The target was a bacterial DUF3850 domain-containing protein.

Target sequence: MKTHDLKIASQHFAPVYVGVKTAELRKNDRDYQVGDLLKLREFSDGEYTGHFVIREVTHVTDVGFVAEGYVLLSMIPMNLLEAA

Starting nanobody, numbered sequentially along the chain: QVQLVESGGGSVQAGGSLRLSCAASGRIFSLLAMAWFRQAPGKERENVAVINDDGGDTYYAESVKGRFTISRDNAKNTVYLQMNSLKPEDTAVYYCAAALIYPPDFTRPSIYDYWGQGTQVTVSS

A model of the two together, with the target as the first chain:
């Protein structure tokens, strides 16, 4: 399990943390795997705001047929199993 | 699963100090935003302080600014609330909370996925 620190623009940050944006389109320069964590750090006006959201990769779709070297990362809130 | 356990609460005279601790279980503590909330009898639960994942960003409610300090030790999976110059209006149950997000509205209780059981702080005049 790896945690990938990634920039995300403010216009996309809010849809992710409210739960309506559930995928990320990324160049696969990080060898993303199912079960990896995405730590999406808000980046605005040339700097990090300090805000972030964590998601778990549930599926990696190769989209090279439309965008060479890119993947579509399906993601959900981190699945933390509760102790009974 | 993240479990949070508060400690350090108690009774103190006005003007005194207390240090609250919140021990977190699990290996993801360093990924989380952490907060302290409090609830006095008959009142809504309110945010007291917030700290982002690495401690680089903090927030304090106006009622505690300059008197309370939030800090974290990611090696010990612990967040602290140093409370100085305590007043009777600080009397409340104090809750530790954790979130997998740190958005602009980080003072809302609904942001936080994990909560401790609370520790009582009583400040007598």
């Amino acid at each position: 399990m790896k945690t990938h620190d990634l920039k995300i623009a403010s216009q996309h940050f809010a849809p992710v943390y409210v739960g309506v944006k559930t995928a990320e389109l990324r160049k696969n320069d990080r060898d993303y795997q199912v079960g990896d964590l995405l730590k999406l750090r808000e980046f605005s006006d040339g700097e990090y705001t300090g805000h972030f959201v964590i998601r778990e990769v549930t599926h990696v779709t190769d989209v090279g047929f439309v965008a060479e070297g890119y993947v579509l990362l399906s993601m959900i809130p981190m699945n933390l199993l509760e102790a009974a | 699963q993240v479990q949070l356990v508060e400690s350090g609460g108690g009774s103190v005279q006005a003007g005194g100090s207390l240090r609250l601790s919140c021990a977190a279980s699990g290996r993801i503590f360093s990924l989380l935003a952490m907060a302290w909330f409090r609830q006095a009898p008959g009142k809504e639960r309110e945010n007291v302080a917030v700290i982002n994942d690495d401690g680089g960003d903090t927030y304090y409610a106006e009622s505690v600014k300059g008197r309370f300090t939030i800090s974290r030790d990611n090696a010990k999976n612990t967040v602290y609330l140093q409370m100085n110059s305590l007043k009777p209006e600080d009397t409340a149950v104090y809750y530790c909370a954790a979130a997998l997000i740190y958005p602009p509205d980080f003072t809302r209780p609904s942001i936080y996925d994990y909560w401790g059981q609370g520790t009582q702080v009583t400040v007598s005049s």

All structures and changes in binding described here were predicted by computation, and none was measured.

## Design 1: Positions 100 and 103

Substituting Leu100 to Asn and Pro103 to Phe in the binder's CDR3 left predicted binding about the same. Asn100 kept the backbone hydrogen bond to target Ile54, which needs no particular side chain. Phe103 extended proline's contact with target Tyr17 to Phe13 and His51, but binder Leu31, Ala33 and Pro104 lost packing, perhaps offsetting that gain. The starting nanobody remained the parent sequence.

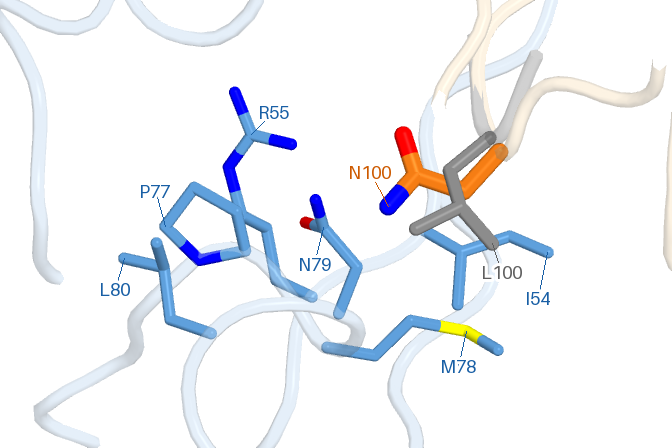
Leu100 to Asn near target Ile54 and Met78, with the old side chain gray, the new one orange and target residues blue. Only one of the repeated predictions is pictured each time, with dashes for its possible hydrogen bonds; the text goes by what most predictions agree on, which may be fewer bonds.

## Design 2: Positions 31, 52 and 53

Leu31 to Phe in CDR1, with Asn52 to Ser and Asp53 to Glu in CDR2, gave a much poorer predicted binder. No reliable complex emerged. In the parent sequence, Leu31 lay against target Ile54, Asn52 grazed Gly50, and Asp53 formed salt bridges with Lys39 and Arg41. A bulkier ring or longer acid may have fitted badly, but the substitutions could not be separated.

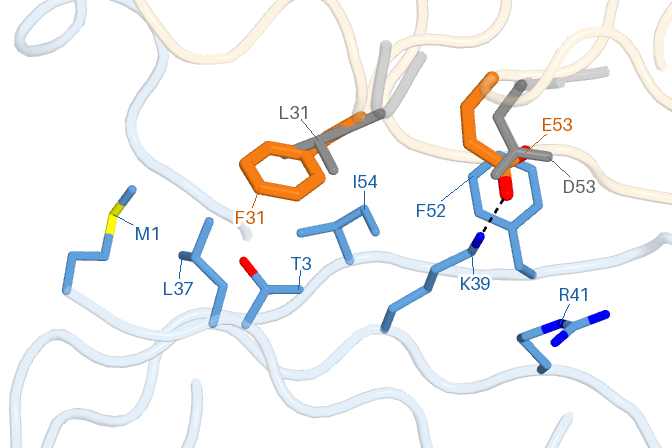
Leu31 to Phe and Asp53 to Glu near target Lys39, Arg41, Phe52 and Ile54.

## Design 3: Positions 52 and 104

Combining Asn52 to Phe with Pro104 to Ser also produced a much poorer predicted binder. Its placement on the target was uncertain. Phenylalanine may have crowded the space beside target Gly50, while serine offered less nonpolar surface to Tyr17 and His51, against which proline had rested.

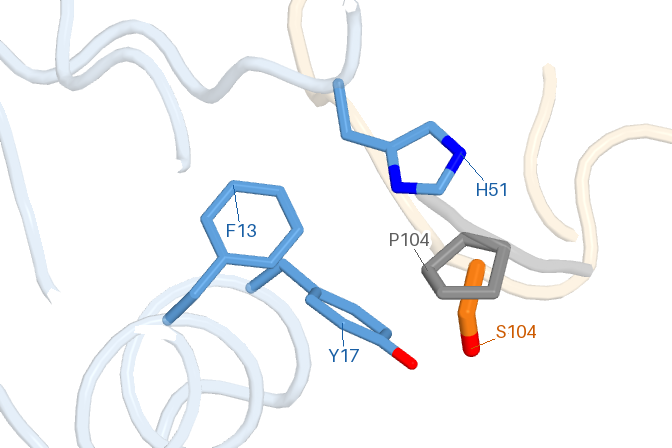
Pro104 to Ser, overlaid on the parent's pose, near target Phe13, Tyr17 and His51.

## Design 4: Position 114

Tyr114 to Val, at the end of CDR3, made a better predicted binder. Tyrosine had packed against target Leu80, whereas valine reached both Leu80 and Leu81. Binder Val2 gained a backbone hydrogen bond to target Leu80, and binder Leu32 packed against the same residue. The compact hydrophobic side chain probably let this target loop settle closer. This design became the parent sequence.

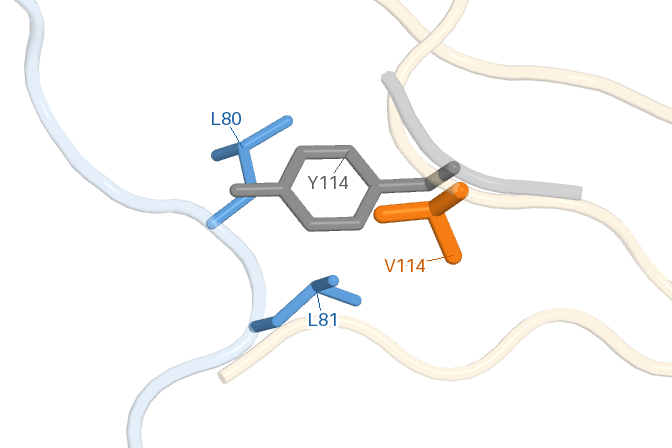
Tyr114 to Val beside target Leu80 and Leu81.

## Design 5: Positions 53, 99 and 103

With Asp53 to Ile, Ala99 to Leu and Pro103 to Ile, the nanobody was a much poorer predicted binder. It could not be placed with confidence. Isoleucine at 53 lacked the charge to pair with target Lys39 and Arg41, a plausible cost. Added bulk at 99, which had no stable target contact, or at 103, beside target Tyr17, might also have disturbed CDR3.

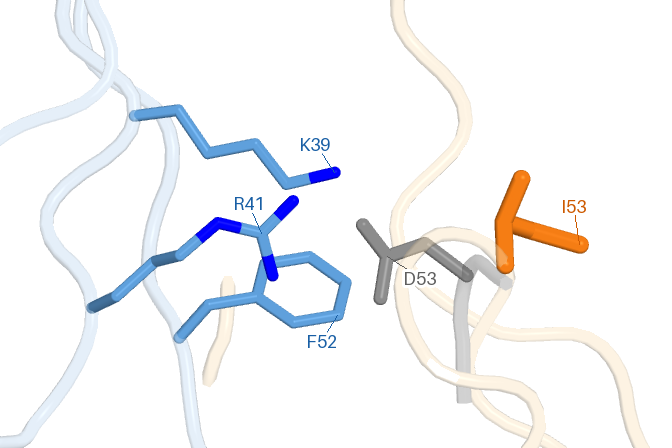
Asp53 to Ile, overlaid on the parent's pose, near target Lys39, Arg41 and Phe52.

## Design 6: Positions 104 and 113

Pro104 to Glu and Asp113 to Tyr, both in CDR3, yielded a poorer predicted binder. Again the binding geometry was unresolved. Proline had contacted target Tyr17 and His51, and aspartate had contacted Leu80. A charge against the aromatic patch, or a large ring beside that leucine, could have been responsible.

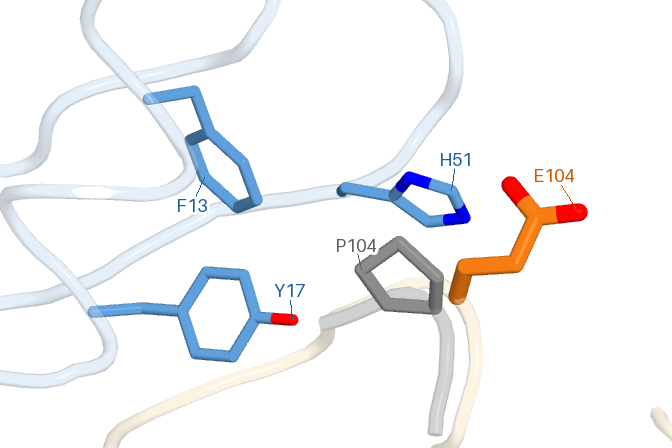
Pro104 to Glu near target Phe13, Tyr17 and His51.

## Design 7: Positions 100 and 103

Leu100 to Tyr together with Pro103 to Gly gave a much better predicted binder. Tyr100 kept the backbone bond to target Ile54 and the packing on Met78, but lost leucine's packing on Ile54 and Leu80. Gly103 formed a backbone hydrogen bond to target Tyr17, which binder Asp105 now both packed against and hydrogen-bonded to. Glycine's flexibility may have helped the loop fit, although neither substitution was tested alone. Despite lost contacts at binder Val2 and Ile28, this became the parent sequence.

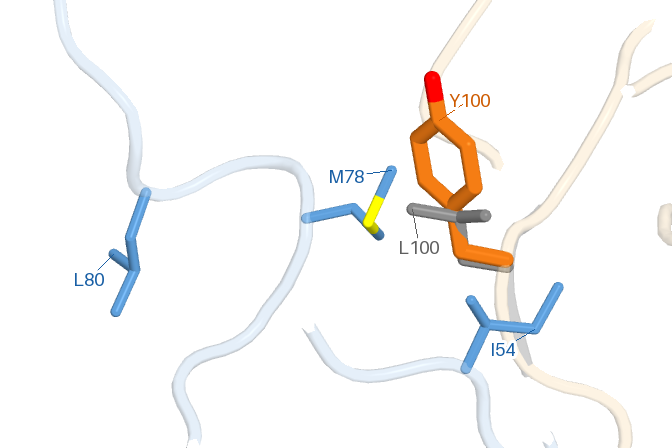
Leu100 to Tyr near target Ile54, Met78 and Leu80.

## Design 8: Positions 102 and 111

A much poorer predicted binder resulted from Tyr102 to Trp and Ile111 to Asn in CDR3. Tryptophan kept tyrosine's backbone bond to target Phe52 and its packing on His51 and Phe52, but lost Gly50. Binder Gly103 also lost its bond to target Tyr17, so the larger ring may have shifted the loop. Residue 111 only brushed Tyr17 in either form, though an indirect effect remained possible.

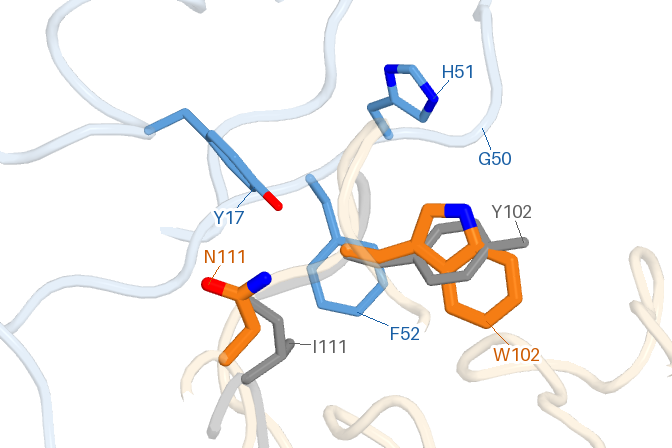
Tyr102 to Trp and Ile111 to Asn near target Tyr17, Gly50, His51 and Phe52.

## Design 9: Positions 100, 104 and 105

Reverting Tyr100 to Leu, alongside Pro104 to Ser and Asp105 to Ile, made a much poorer predicted binder. Leu100 recovered its packing on target Ile54 and Leu80, but Ser104 made scant contact with Tyr17 and His51. Ile105 still packed and bonded to Tyr17, now through its backbone, while binder Gly103 lost its bond there. A looser hold around Tyr17 may have outweighed the recovered contacts.

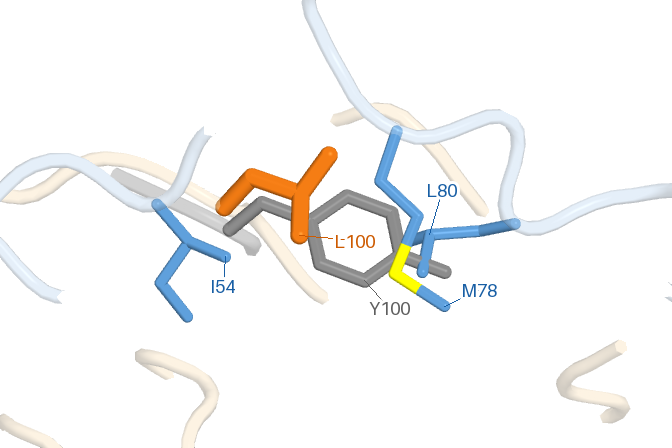
Tyr100 to Leu near target Ile54, Met78 and Leu80.

## Design 10: Position 102

Tyr102 to Val alone was enough to give a much poorer predicted binder. Valine retained the backbone bond and packing with target Phe52 but reached neither Gly50 nor His51. A new hydrogen bond from binder Asn52 to the target's Gly50 backbone did not compensate. Tyrosine's broad ring apparently covered this surface in a way that a short, branched side chain could not.

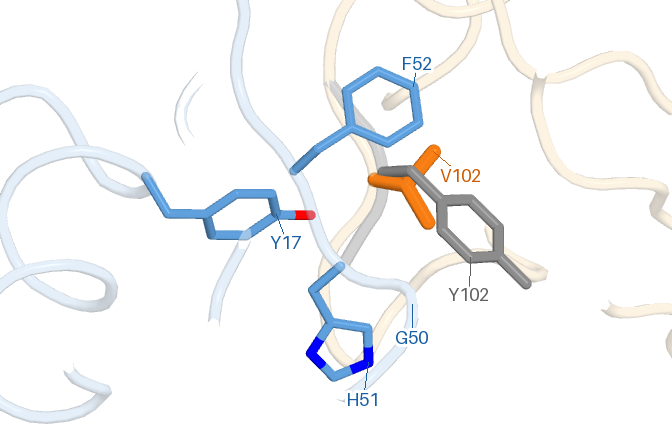
Tyr102 to Val near target Gly50, His51 and Phe52.

## Design 11: Positions 100, 104 and 106

Tyr100 to Asp, Pro104 to Phe and Phe106 to Pro together produced a better predicted binder. Asp100 kept its predecessor's contacts, adding a salt bridge to target Arg55 and a hydrogen bond to the Met78 backbone. Phe104 traded proline's contact with target His51 for Phe13 and Ala14 while retaining Tyr17. Residue 106 had no lasting target contact before or after.

Binder Gln1 and Val2 gained backbone bonds to target Glu82 and Leu80, while binder Leu31, Asp53 and Gly103 lost polar contacts with Lys39, Arg41 and Tyr17, respectively. Charge pairing and aromatic packing were both plausible sources of the gain. This design became the parent sequence.

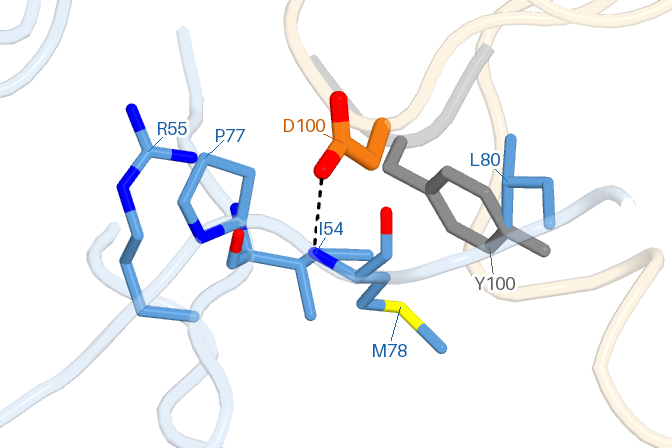
Tyr100 to Asp near target Ile54, Arg55 and Met78.

## Design 12: Position 52

Asn52 to Ser was neither a better nor a poorer predicted binder. Serine lost the hydrogen bond to the target's Gly50 backbone, suggesting that this bond was dispensable. Binder Leu31 and Asp53 regained their polar contacts, while Leu31 and Ala33 lost packing. In hindsight, serine was an unlikely sole cause of the decline in Design 2. The parent sequence was retained.

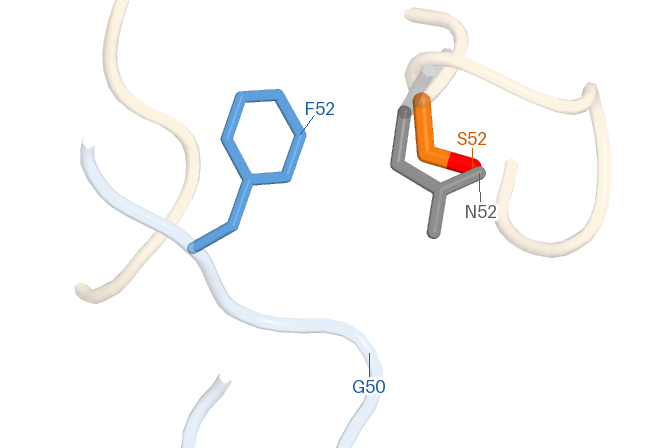
Asn52 to Ser near target Gly50 and Phe52.

## Design 13: Positions 28 and 105

Predicted binding was essentially unchanged by Ile28 to Leu in CDR1 and Asp105 to Ser in CDR3. Leucine packed against target Met78 as its isomer had. Serine gave up aspartate's hydrogen bond and most of its contact with target Tyr17, so these appeared inessential, at least with Phe104 present. Neither substitution was kept.

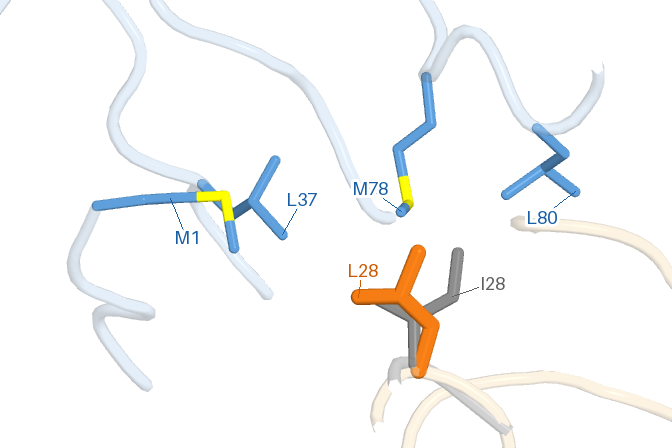
Ile28 to Leu near target Met78 and Leu80.

## Design 14: Position 103

Gly103 to Leu made a poorer predicted binder. Glycine had only skimmed target Tyr17 and His51, whereas leucine packed against Phe13 and Tyr17. Contacts lost at binder Gln1, Leu31 and Ala33 did not clearly explain the result, since each had also been lost in a neutral design. Leucine may have restricted the loop or crowded neighboring Phe104, which used the same patch.

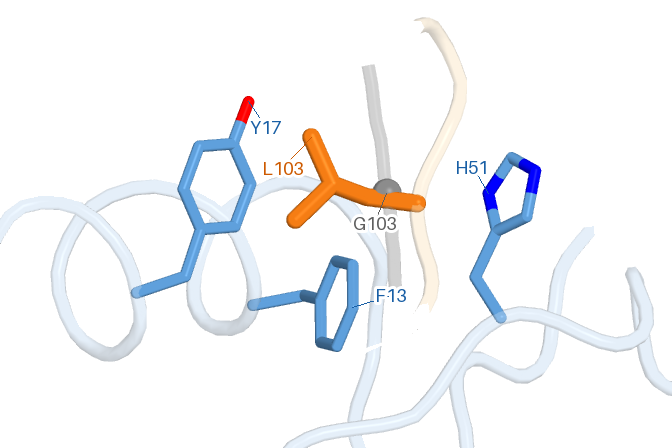
Gly103 to Leu near target Phe13, Tyr17 and His51.

## Design 15: Positions 31 and 99

The pairing of Leu31 to Asp with Ala99 to Gly was a much poorer predicted binder. No dependable complex was obtained. Aspartate put a charge where leucine had met the hydrophobic target Ile54, which was probably unfavorable. Alanine had made only slight contact with target Leu80, but glycine might have loosened the base of CDR3.

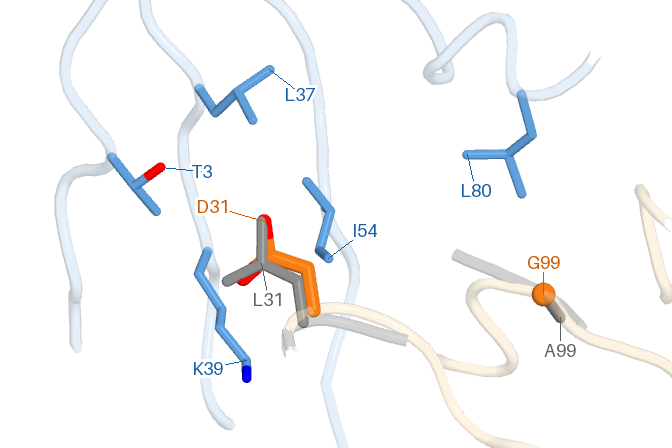
Leu31 to Asp and Ala99 to Gly, overlaid on the parent's pose, near target Lys39, Ile54 and Leu80.

## Design 16: Position 113

Asp113 to Gln gave a comparable predicted binder. Aspartate had lain at the fringe of the target's Met78 to Leu81 loop. Glutamine packed on Leu80 and hydrogen-bonded to the Met78 and Leu80 backbones, but binder Ile28 lost contact with Met78. The added bonds brought no net benefit, and the parent sequence stood.

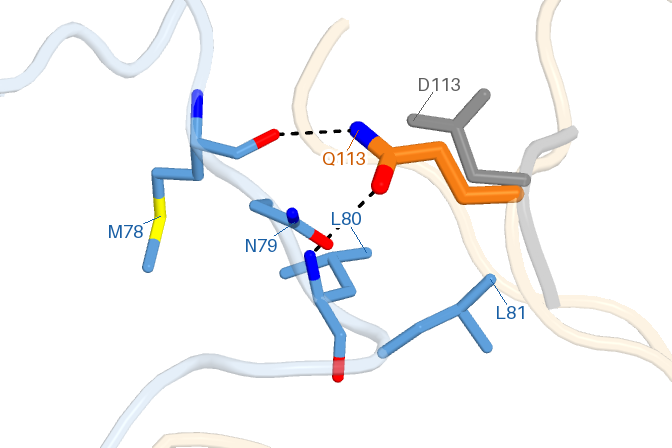
Asp113 to Gln near target Met78, Leu80 and Leu81.

## What the predictions favored

Design 11 was the best overall, a much better predicted binder than the starting nanobody, with a confidently modelled interface. It carried Leu100 to Asp, Pro103 to Gly, Pro104 to Phe, Phe106 to Pro and Tyr114 to Val.

Final sequence: QVQLVESGGGSVQAGGSLRLSCAASGRIFSLLAMAWFRQAPGKERENVAVINDDGGDTYYAESVKGRFTISRDNAKNTVYLQMNSLKPEDTAVYYCAAADIYGFDPTRPSIYDVWGQGTQVTVSS

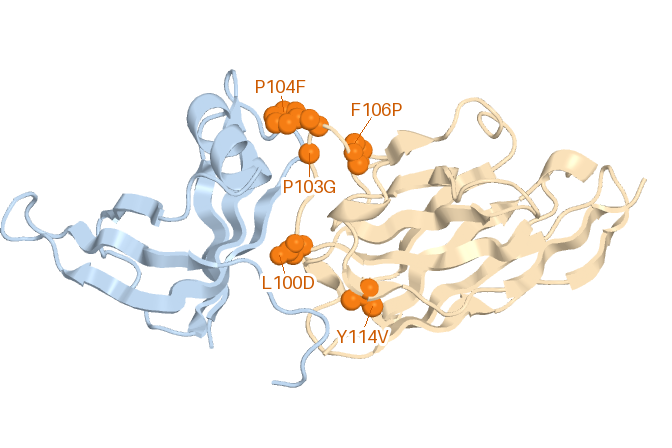
The final complex, with the target pale blue, the binder pale orange and side chains that differ from the start as orange spheres.

The predictions favored a CDR3 whose backbone bonded to the target strand at Phe52 and Ile54, through binder positions 102 and 100. Tyrosine at 102, glycine rather than leucine at 103, and compact, hydrophobic valine at 114 had the clearest support, each from a single substitution. Evidence from combined substitutions also favored an aromatic ring at 104 against the target's Phe13, Ala14 and Tyr17 helix, aspartates at 100 and 53 facing target Arg55 and Lys39, and leucine at 31 against target Ile54.

Binder positions 28, 52, 105 and 113 tolerated modest changes. The choices to avoid were valine at 102 and leucine at 103 and, less certainly, tryptophan at 102, serine or glutamate at 104, a charge or ring at 31, and replacement of Asp53.